# Nanobody design against a conserved Tepidicaulis protein

The target is a conserved protein from Tepidicaulis, or possibly one domain of it.

Target sequence: MPSPIPVMAARWKEAWESLDPDRIADLYAPDAKHKSSVVARLAPEAKDNTLNGREEIRAYAKKVAGNISSFRADIIGVVTEGNKAAVEYWRVRNGEKAQRARVLELIEWEGEYLTDVRVYHE

Starting nanobody: QVKLEESGGGLVQAGGSLRLSCAASGSTSSIFRMGWFRQAPGKEREFVADISTLTGRTYYADSVKGRFTIYRDNYKNTVYLQMNSLKPEDTAVYYCNAKDYLYLRKYWGQGTQVTVSS

In silico complex, binder last:
């Protein structure tokens, strides 16, 4: 039985799976924040593993797209409260299902834009 | 269930224009993106253009930028692809595609043939 998925989680999944930096950046408000330990690996200059603003997120998405050939977020479940959701998913890079990782992504939005994203990896 | 019905394909000379239509019917309230892919003989299906039904934002493949325009009607259940300055390499079956957020499903039309002769 699939749980209802908020449109913002579906948009997030679609944009990141496209690996198109412009589609990814367009999800985020101009001053949105994106925090993840992966940020430290690809953008070591970012303070506290945090990207500040749409343009930093666009530049980061370019680096991600340059380092992998495909990305899938196979959603396990979503818990939603108002304009905030926790999205649990299997991250599959380059079609390598045996190397998948379990990820929890907290997303917050206002209207049509993400404003805060925090990513937790196992 | 969502059903997609394409129309507007045909034979046209290079430099000409066509407009494709895709009408969506059924449970369409959860569709958040509609667009077009194409597949030429012996090639993989490739992205052409899409439009967000939420924001109206459009995206295009590099090979069609400046020549093709995707847009929706006021009722938001039909998308159009205006194809101008057509080239023989645009010859393909064009498929309408829709994405749904409640079921995370992709829907495809049956395809419409576009043939551009030199």
């Amino acid at each position: 039985m699939p749980s209802p998925i908020p449109v913002m989680a579906a948009r997030w999944k679609e944009a990141w799976e496209s690996l198109d930096p412009d589609r990814i950046a367009d999800l985020y408000a101009p001053d949105a924040k994106h925090k993840s330990s992966v940020v430290a690996r690809l953008a070591p200059e970012a303070k506290d593993n945090t990207l500040n603003g749409r343009e930093e997120i666009r530049a980061y998405a370019k680096k991600v797209a340059g380092n992998i050939s495909s990305f899938r977020a196979d959603i396990i479940g979503v818990v939603t409260e108002g304009n905030k959701a926790a999205v649990e998913y299997w991250r599959v890079r380059n079609g390598e299902k045996a190397q998948r990782a379990r990820v929890l992504e907290l997303i917050e939005w206002e209207g049509e834009y993400l404003t805060d994203v925090r990513v937790y990896h196992e | 269930q969502v059903k997609l019905e394409e129309s507007g394909g045909g034979l046209v000379q290079a430099g000409g224009s066509l407009r494709l239509s895709c009408a969506a019917s059924g449970s369409t309230s959860s569709i958040f993106r509609m667009g077009w892919f194409r597949q030429a003989p012996g090639k993989e299906r490739e992205f052409v253009a899409d439009i967000s039904t939420l924001t109206g934002r459009t995206y295009y493949a590099d090979s069609v930028k400046g020549r093709f325009t995707i847009y929706r009607d006021n009722y938001k259940n039909t998308v159009y692809l205006q194809m101008n300055s057509l080239k023989p390499e645009d010859t393909a079956v064009y498929y309408c595609n829709a994405k749904d957020y409640l079921y995370l499903r992709k829907y495809w039309g049956q395809g419409t043939q576009v043939t551009v002769s030199s």

The site combines a nonpolar patch near the target's N-terminus (Ile5, Val7, Ala10) with charged helical residues (Arg11, Lys13, Glu14, Arg23, Asp26) and a loop residue, Glu112. Every structure and outcome described here is computed, not measured. All mutations fall in the nanobody's binding loops, CDR1 to CDR3, and each variant is built from and compared with the best design so far.

## The three loops and the target's helices

The first variant changes phenylalanine 32 to tryptophan, leucine 54 to proline, arginine 57 to tyrosine and leucine 104 to isoleucine. Phe32 rests on target Val7, Ala10, Arg11 and Glu14, while Leu54 grazes target Arg11 and Glu112. Arg57 forms a salt bridge with target Asp26, and Leu104 covers target Ile5, Ala10 and Lys13. The variant comes out far behind in the prediction. It has no reliable placement, so contacts cannot identify the cause.

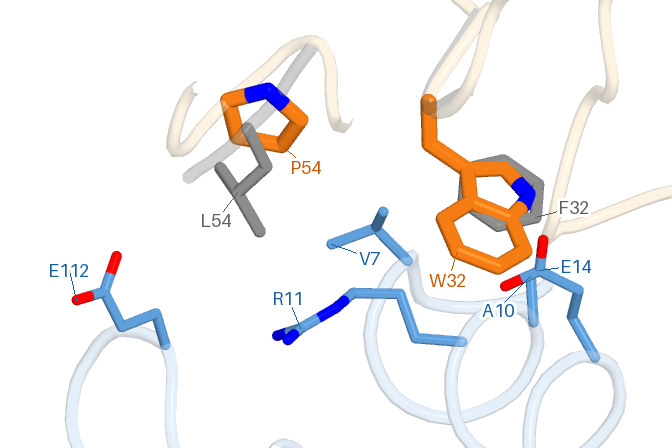
Phenylalanine 32 to tryptophan and leucine 54 to proline on the earlier pose, with old side chains gray, new ones orange, and target Val7, Ala10, Arg11, Glu14 and Glu112 blue. Here and below, any dashes link polar atoms that lie close in one sampled model; the discussion ignores those that don't recur across predictions.

Next come arginine 33 to tyrosine in CDR1 and leucine 102 to alanine in CDR3. Arg33 makes a salt bridge with target Glu14 but lies near target Arg23, and Leu102 only brushes target Ser3 and Ile5. This pair is superior by the score and is carried forward. Tyr33 still leans on Glu14, and Ala102 makes little contact. Relief from repulsion by Arg23 may outweigh the lost salt bridge.

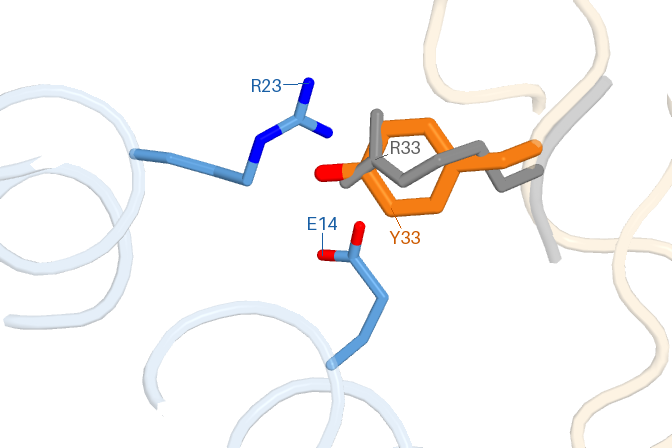
Arginine 33 to tyrosine, beside target Glu14 and Arg23.

Another variant combines leucine 54 to glutamate, tyrosine 59 to asparagine, alanine 102 to glycine and leucine 104 to threonine. Leu54 now contacts target Arg11, Tyr59 lies against target Arg23 and hydrogen-bonds to Asp26, Ala102 skims target Pro4 and Ile5, and Leu104 covers the nonpolar patch. The result is far inferior by the score, with no dependable pose. Losing so much nonpolar surface is a plausible cause.

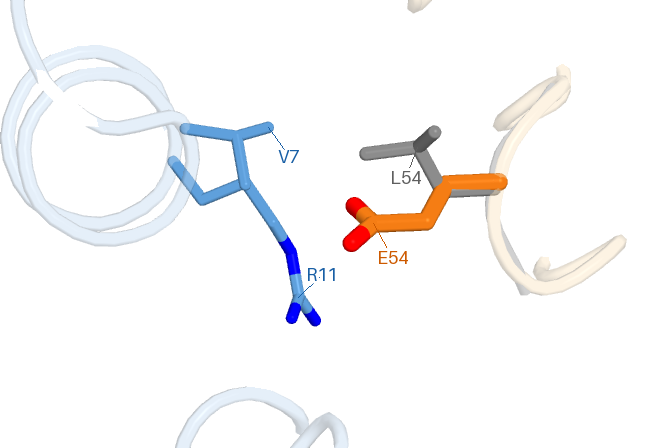
Leucine 54 to glutamate on the earlier pose, near target Val7 and Arg11.

## Around target Glu14 and Arg23

Aspartate 50 to glutamate is paired with tyrosine 103 to valine. Asp50, in CDR2, forms a salt bridge with target Arg23 close to target Glu14, and Tyr103 touches target Met1. The prediction puts this variant behind. Glu50 keeps the salt bridge, but Val103 has no lasting contact, and binder Tyr59 and Leu104 lose some packing. Either mutation could be responsible.

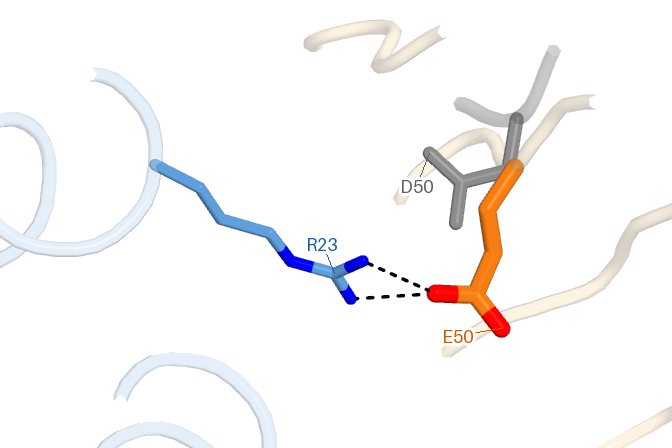
Aspartate 50 to glutamate, facing target Arg23.

Tyrosine 33 to serine then accompanies aspartate 50 to glutamate, altering the residues that meet target Glu14 and Arg23, respectively. This combination comes out far behind. Glu50 again pairs with Arg23, while Ser33 makes no steady contact. The larger setback suggests that serine is too short to cover Glu14.

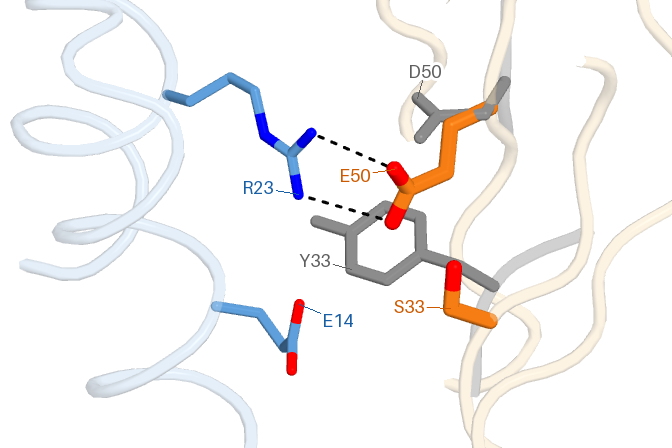
Aspartate 50 to glutamate and tyrosine 33 to serine, with target Glu14 and Arg23.

## Aromatic contacts near target Val7 and Asp26

Phenylalanine 32 to tyrosine is tried with alanine 102 to arginine. Phe32 sits on target Ala10, Arg11 and Glu14, whereas Ala102 hardly reaches target Pro4 and Ile5. The score is about level, and neither mutation is kept. Tyr32 trades Glu14 for target Val7 and hydrogen-bonds to the Ala10 backbone. Arg102 meets Pro4 and forms a backbone hydrogen bond with Ile5. These added contacts bring no clear predicted benefit.

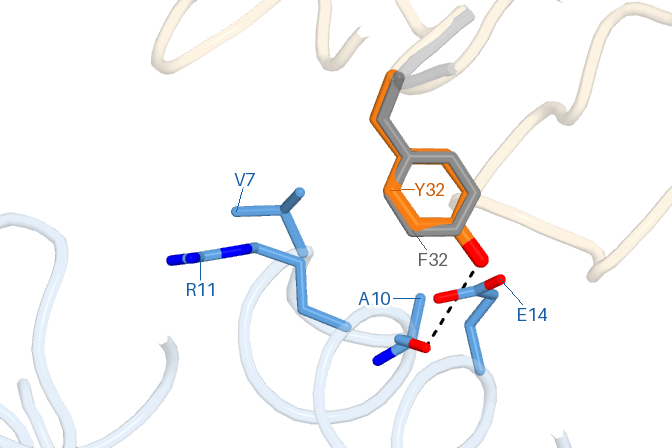
Phenylalanine 32 to tyrosine, among target Val7, Ala10, Arg11 and Glu14.

The next set is phenylalanine 32 to serine, arginine 57 to threonine, tyrosine 101 to proline and tyrosine 103 to isoleucine. On the target, Phe32 contacts the helix around Arg11, Arg57 reaches Asp26 and Tyr113, Tyr101 covers Val7, and Tyr103 touches Met1. By the score, the variant is far inferior. Its placement is uncertain, perhaps because three aromatic rings leave the interface together.

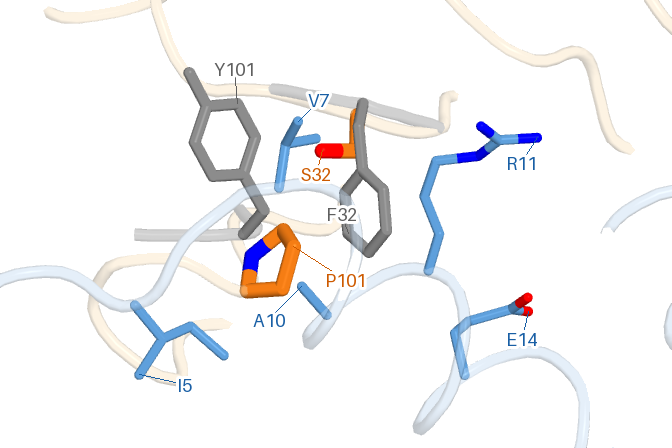
Tyrosine 101 to proline and phenylalanine 32 to serine on the earlier pose, with target Ile5, Val7, Ala10, Arg11 and Glu14.

Tyrosine 59 to asparagine and tyrosine 101 to leucine affect separate patches: Tyr59 engages target Arg23 and Asp26, and Tyr101 lies on target Val7. The pair falls far behind in the prediction, without a trustworthy pose. Asparagine may lack the reach to hydrogen-bond with Asp26, and leucine offers no flat face to Val7.

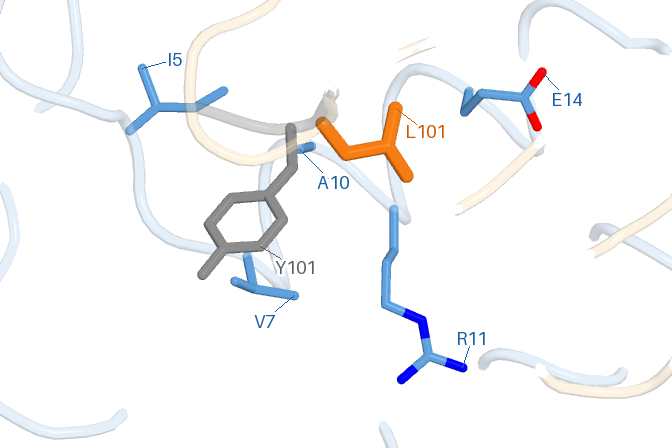
Tyrosine 101 to leucine, near target Ile5, Val7 and Ala10.

The same contacts are tested with tyrosine 59 to leucine and tyrosine 101 to isoleucine. This variant is also far inferior by the score and cannot be placed reliably. Hydrophobicity alone seems insufficient at one or both positions.

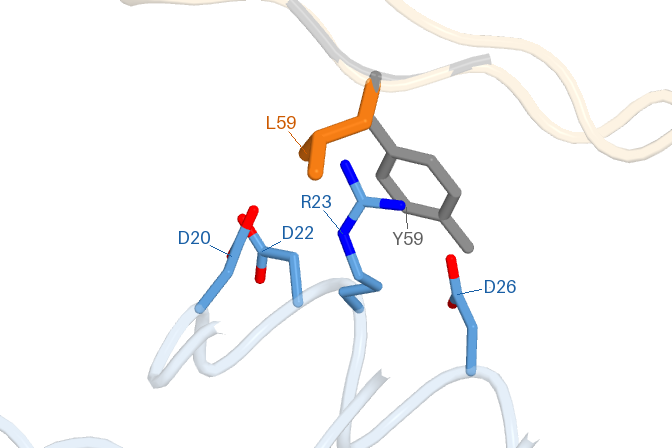
Tyrosine 59 to leucine on the earlier pose, with target Asp20, Asp22, Arg23 and Asp26.

## CDR2 and the charged surface

Tyrosine 33 to isoleucine comes with threonine 55 to asparagine. Tyr33 rests against target Glu14, and Thr55 against target Glu112. The variant comes out ahead and becomes the best design so far. Ile33 maintains the Glu14 contact, and Asn55 hydrogen-bonds to Glu112. An amide is a good donor for a carboxylate, though the gain could stem from either mutation.

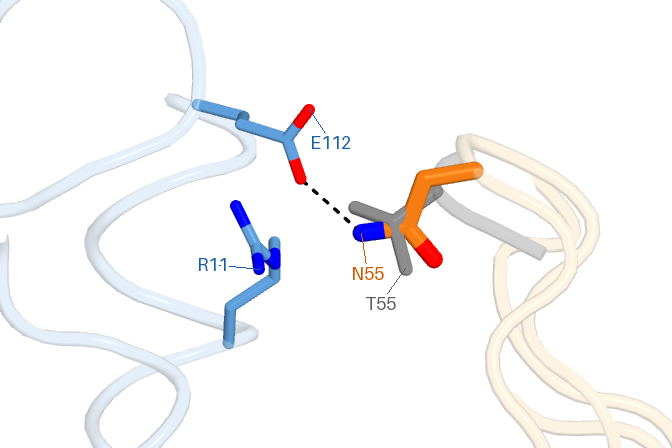
Threonine 55 to asparagine, beside target Arg11 and Glu112.

Aspartate 50 to asparagine and tyrosine 59 to threonine change two partners of target Arg23, one a salt bridge and the other a ring that also hydrogen-bonds to target Asp26. The prediction leaves this variant far behind, with no convincing pose. Removing both the charge and the ring probably leaves this patch poorly matched.

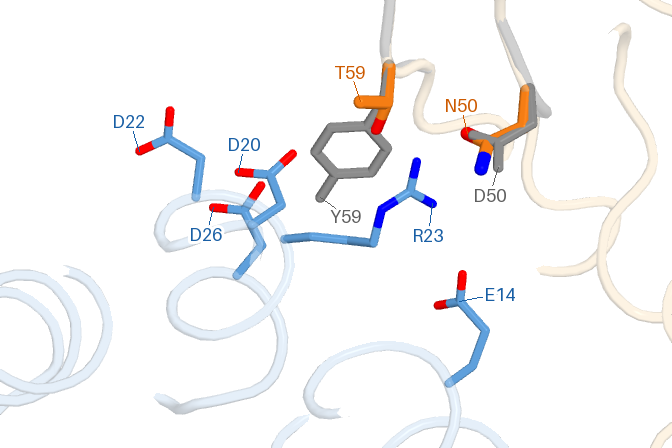
Tyrosine 59 to threonine and aspartate 50 to asparagine on the earlier pose, near target Glu14, Arg23 and Asp26.

## The Val7 to Glu14 helix and its surroundings

Phenylalanine 32 to tyrosine returns alongside alanine 102 to tyrosine. Phe32 contacts target Ala10, Arg11 and Glu14, and Ala102 now shares a backbone hydrogen bond with target Ile5. The outcome is roughly a tie, so the best design so far stands. Tyr32 again reaches target Val7 and the Ala10 backbone. Tyr102 touches target Pro4 but loses the Ile5 bond, so gains and losses may cancel.

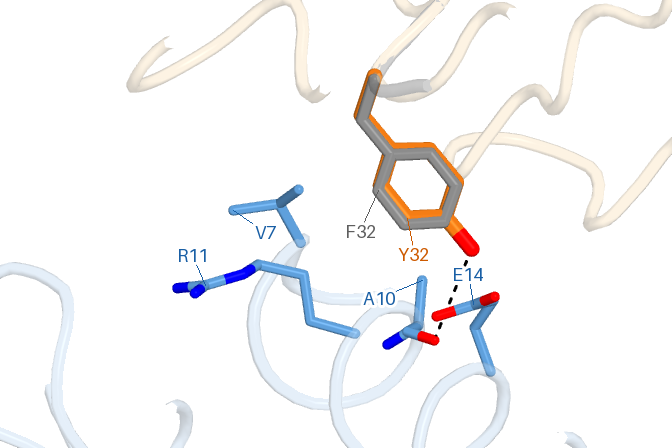
Phenylalanine 32 to tyrosine, against target Val7, Ala10, Arg11 and Glu14.

Phenylalanine 32 to tyrosine is next combined with isoleucine 33 to alanine. Both old residues touch target Glu14. This design is far inferior by the score. Tyr32 lies on target Val7, Ala10 and Arg11, Ala33 loses contact, and binder Lys99 sits near the like charge of target Arg23. Since Tyr32 is tolerated elsewhere, the short alanine is the likelier cause, echoing serine at this position.

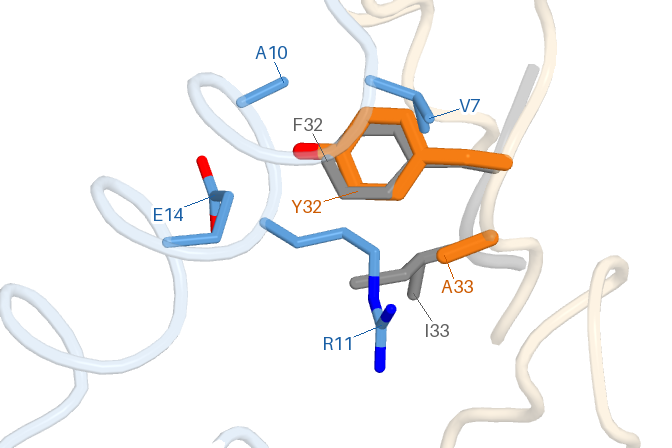
Phenylalanine 32 to tyrosine and isoleucine 33 to alanine, with target Val7, Ala10, Arg11 and Glu14.

In CDR2, leucine 54 to tryptophan joins asparagine 55 to arginine. Leu54 only grazes target Val7 and Arg11, while Asn55 hydrogen-bonds to target Glu112. The pair comes out far behind. Trp54 contacts target Arg11, Glu112 and Tyr113 and takes over the hydrogen bond, while Arg55 scarcely reaches Tyr113. Losing Asn55 may matter, but the contacts do not explain so large a drop.

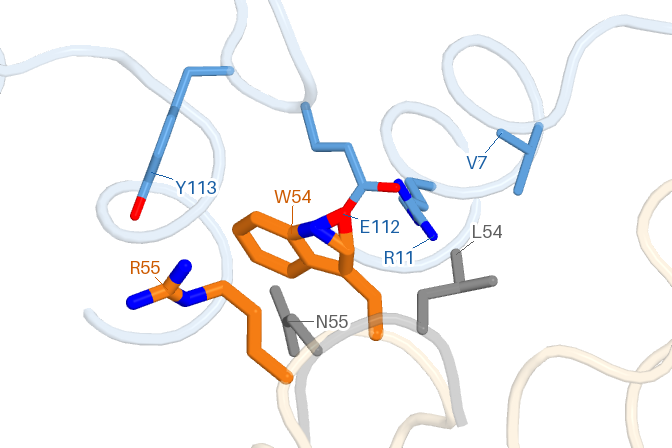
Leucine 54 to tryptophan and asparagine 55 to arginine, with target Val7, Arg11, Glu112 and Tyr113.

Another variant carries phenylalanine 32 to tyrosine, leucine 54 to phenylalanine, tyrosine 101 to glutamate and tyrosine 103 to histidine. Phe32 lies along the target helix and Tyr101 covers target Val7, while Leu54 and Tyr103 make only glancing contacts. It proves far inferior by the score, and no reliable pose emerges. A charge beside nonpolar Val7 is a plausible cause, though it is not tested alone.

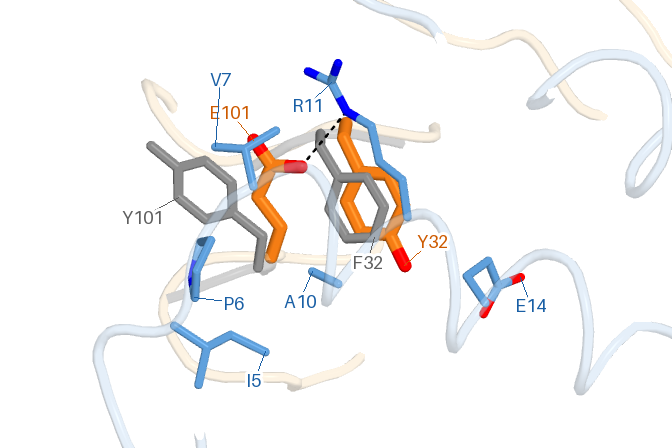
Phenylalanine 32 to tyrosine and tyrosine 101 to glutamate, near target Ile5, Val7, Ala10 and Arg11.

Threonine 28 to isoleucine, phenylalanine 32 to tyrosine, isoleucine 33 to leucine and aspartate 100 to glutamate are made together. Thr28 and Asp100 have no persistent target contact, Phe32 meets target Ala10, Arg11 and Glu14, and Ile33 also touches Glu14. The variant comes out ahead in the prediction, and all four mutations are kept. Tyr32 covers target Val7, Ala10 and Arg11, Leu33 holds Glu14, and binder Tyr59 regains packing against target Asp26. Ile28 and Glu100 make no steady contact. A better CDR1 fit is plausible, but no single mutation can take the credit.

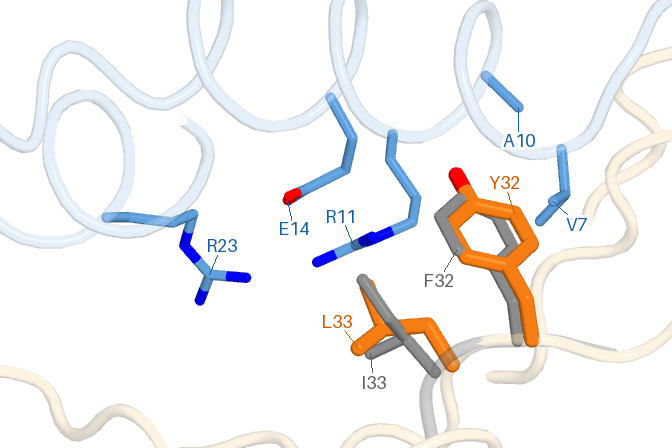
Phenylalanine 32 to tyrosine and isoleucine 33 to leucine, with target Val7, Ala10, Arg11, Glu14 and Arg23.

## The whole interface

That variant is the best overall, far superior to the start by the score and with a confidently predicted interface. It differs from the starting nanobody at Ile28, Tyr32, Leu33, Asn55, Glu100 and Ala102.

Final sequence: QVKLEESGGGLVQAGGSLRLSCAASGSISSIYLMGWFRQAPGKEREFVADISTLNGRTYYADSVKGRFTIYRDNYKNTVYLQMNSLKPEDTAVYYCNAKEYAYLRKYWGQGTQVTVSS

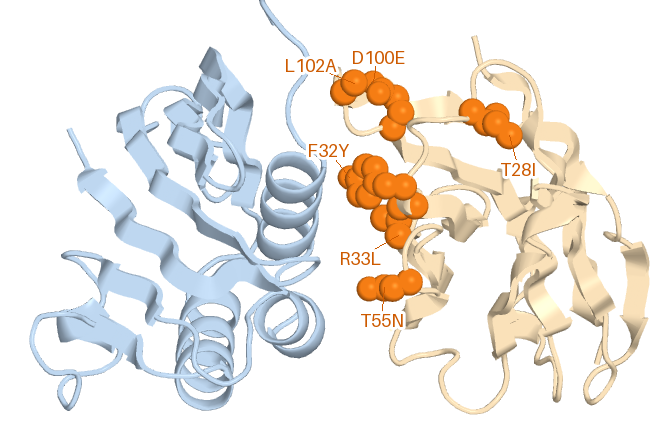
The final complex, with the target pale blue, the binder pale orange and side chains that differ from the start as orange spheres.

Over the target's nonpolar patch, the predictions favor phenylalanine or tyrosine at binder position 32, Tyr101 on target Val7, and Leu104 across target Ile5 and Ala10. Position 33 does best with an uncharged side chain large enough to reach target Glu14, leaving the salt bridge to binder Lys99. In CDR2, the favored arrangement has Asp50 paired with target Arg23, Tyr59 spanning target Arg23 and Asp26, Arg57 paired with Asp26, and Asn55 hydrogen-bonded to target Glu112. Position 102 appears tolerant.

The predictions disfavor serine or alanine at position 33, replacing Tyr59 or Tyr101, and stripping several large side chains at once. Every variant that replaces Asp50, Leu54, Arg57 or Leu104 also falls behind. Because mutations always come in groups here, these preferences for individual positions remain inferences.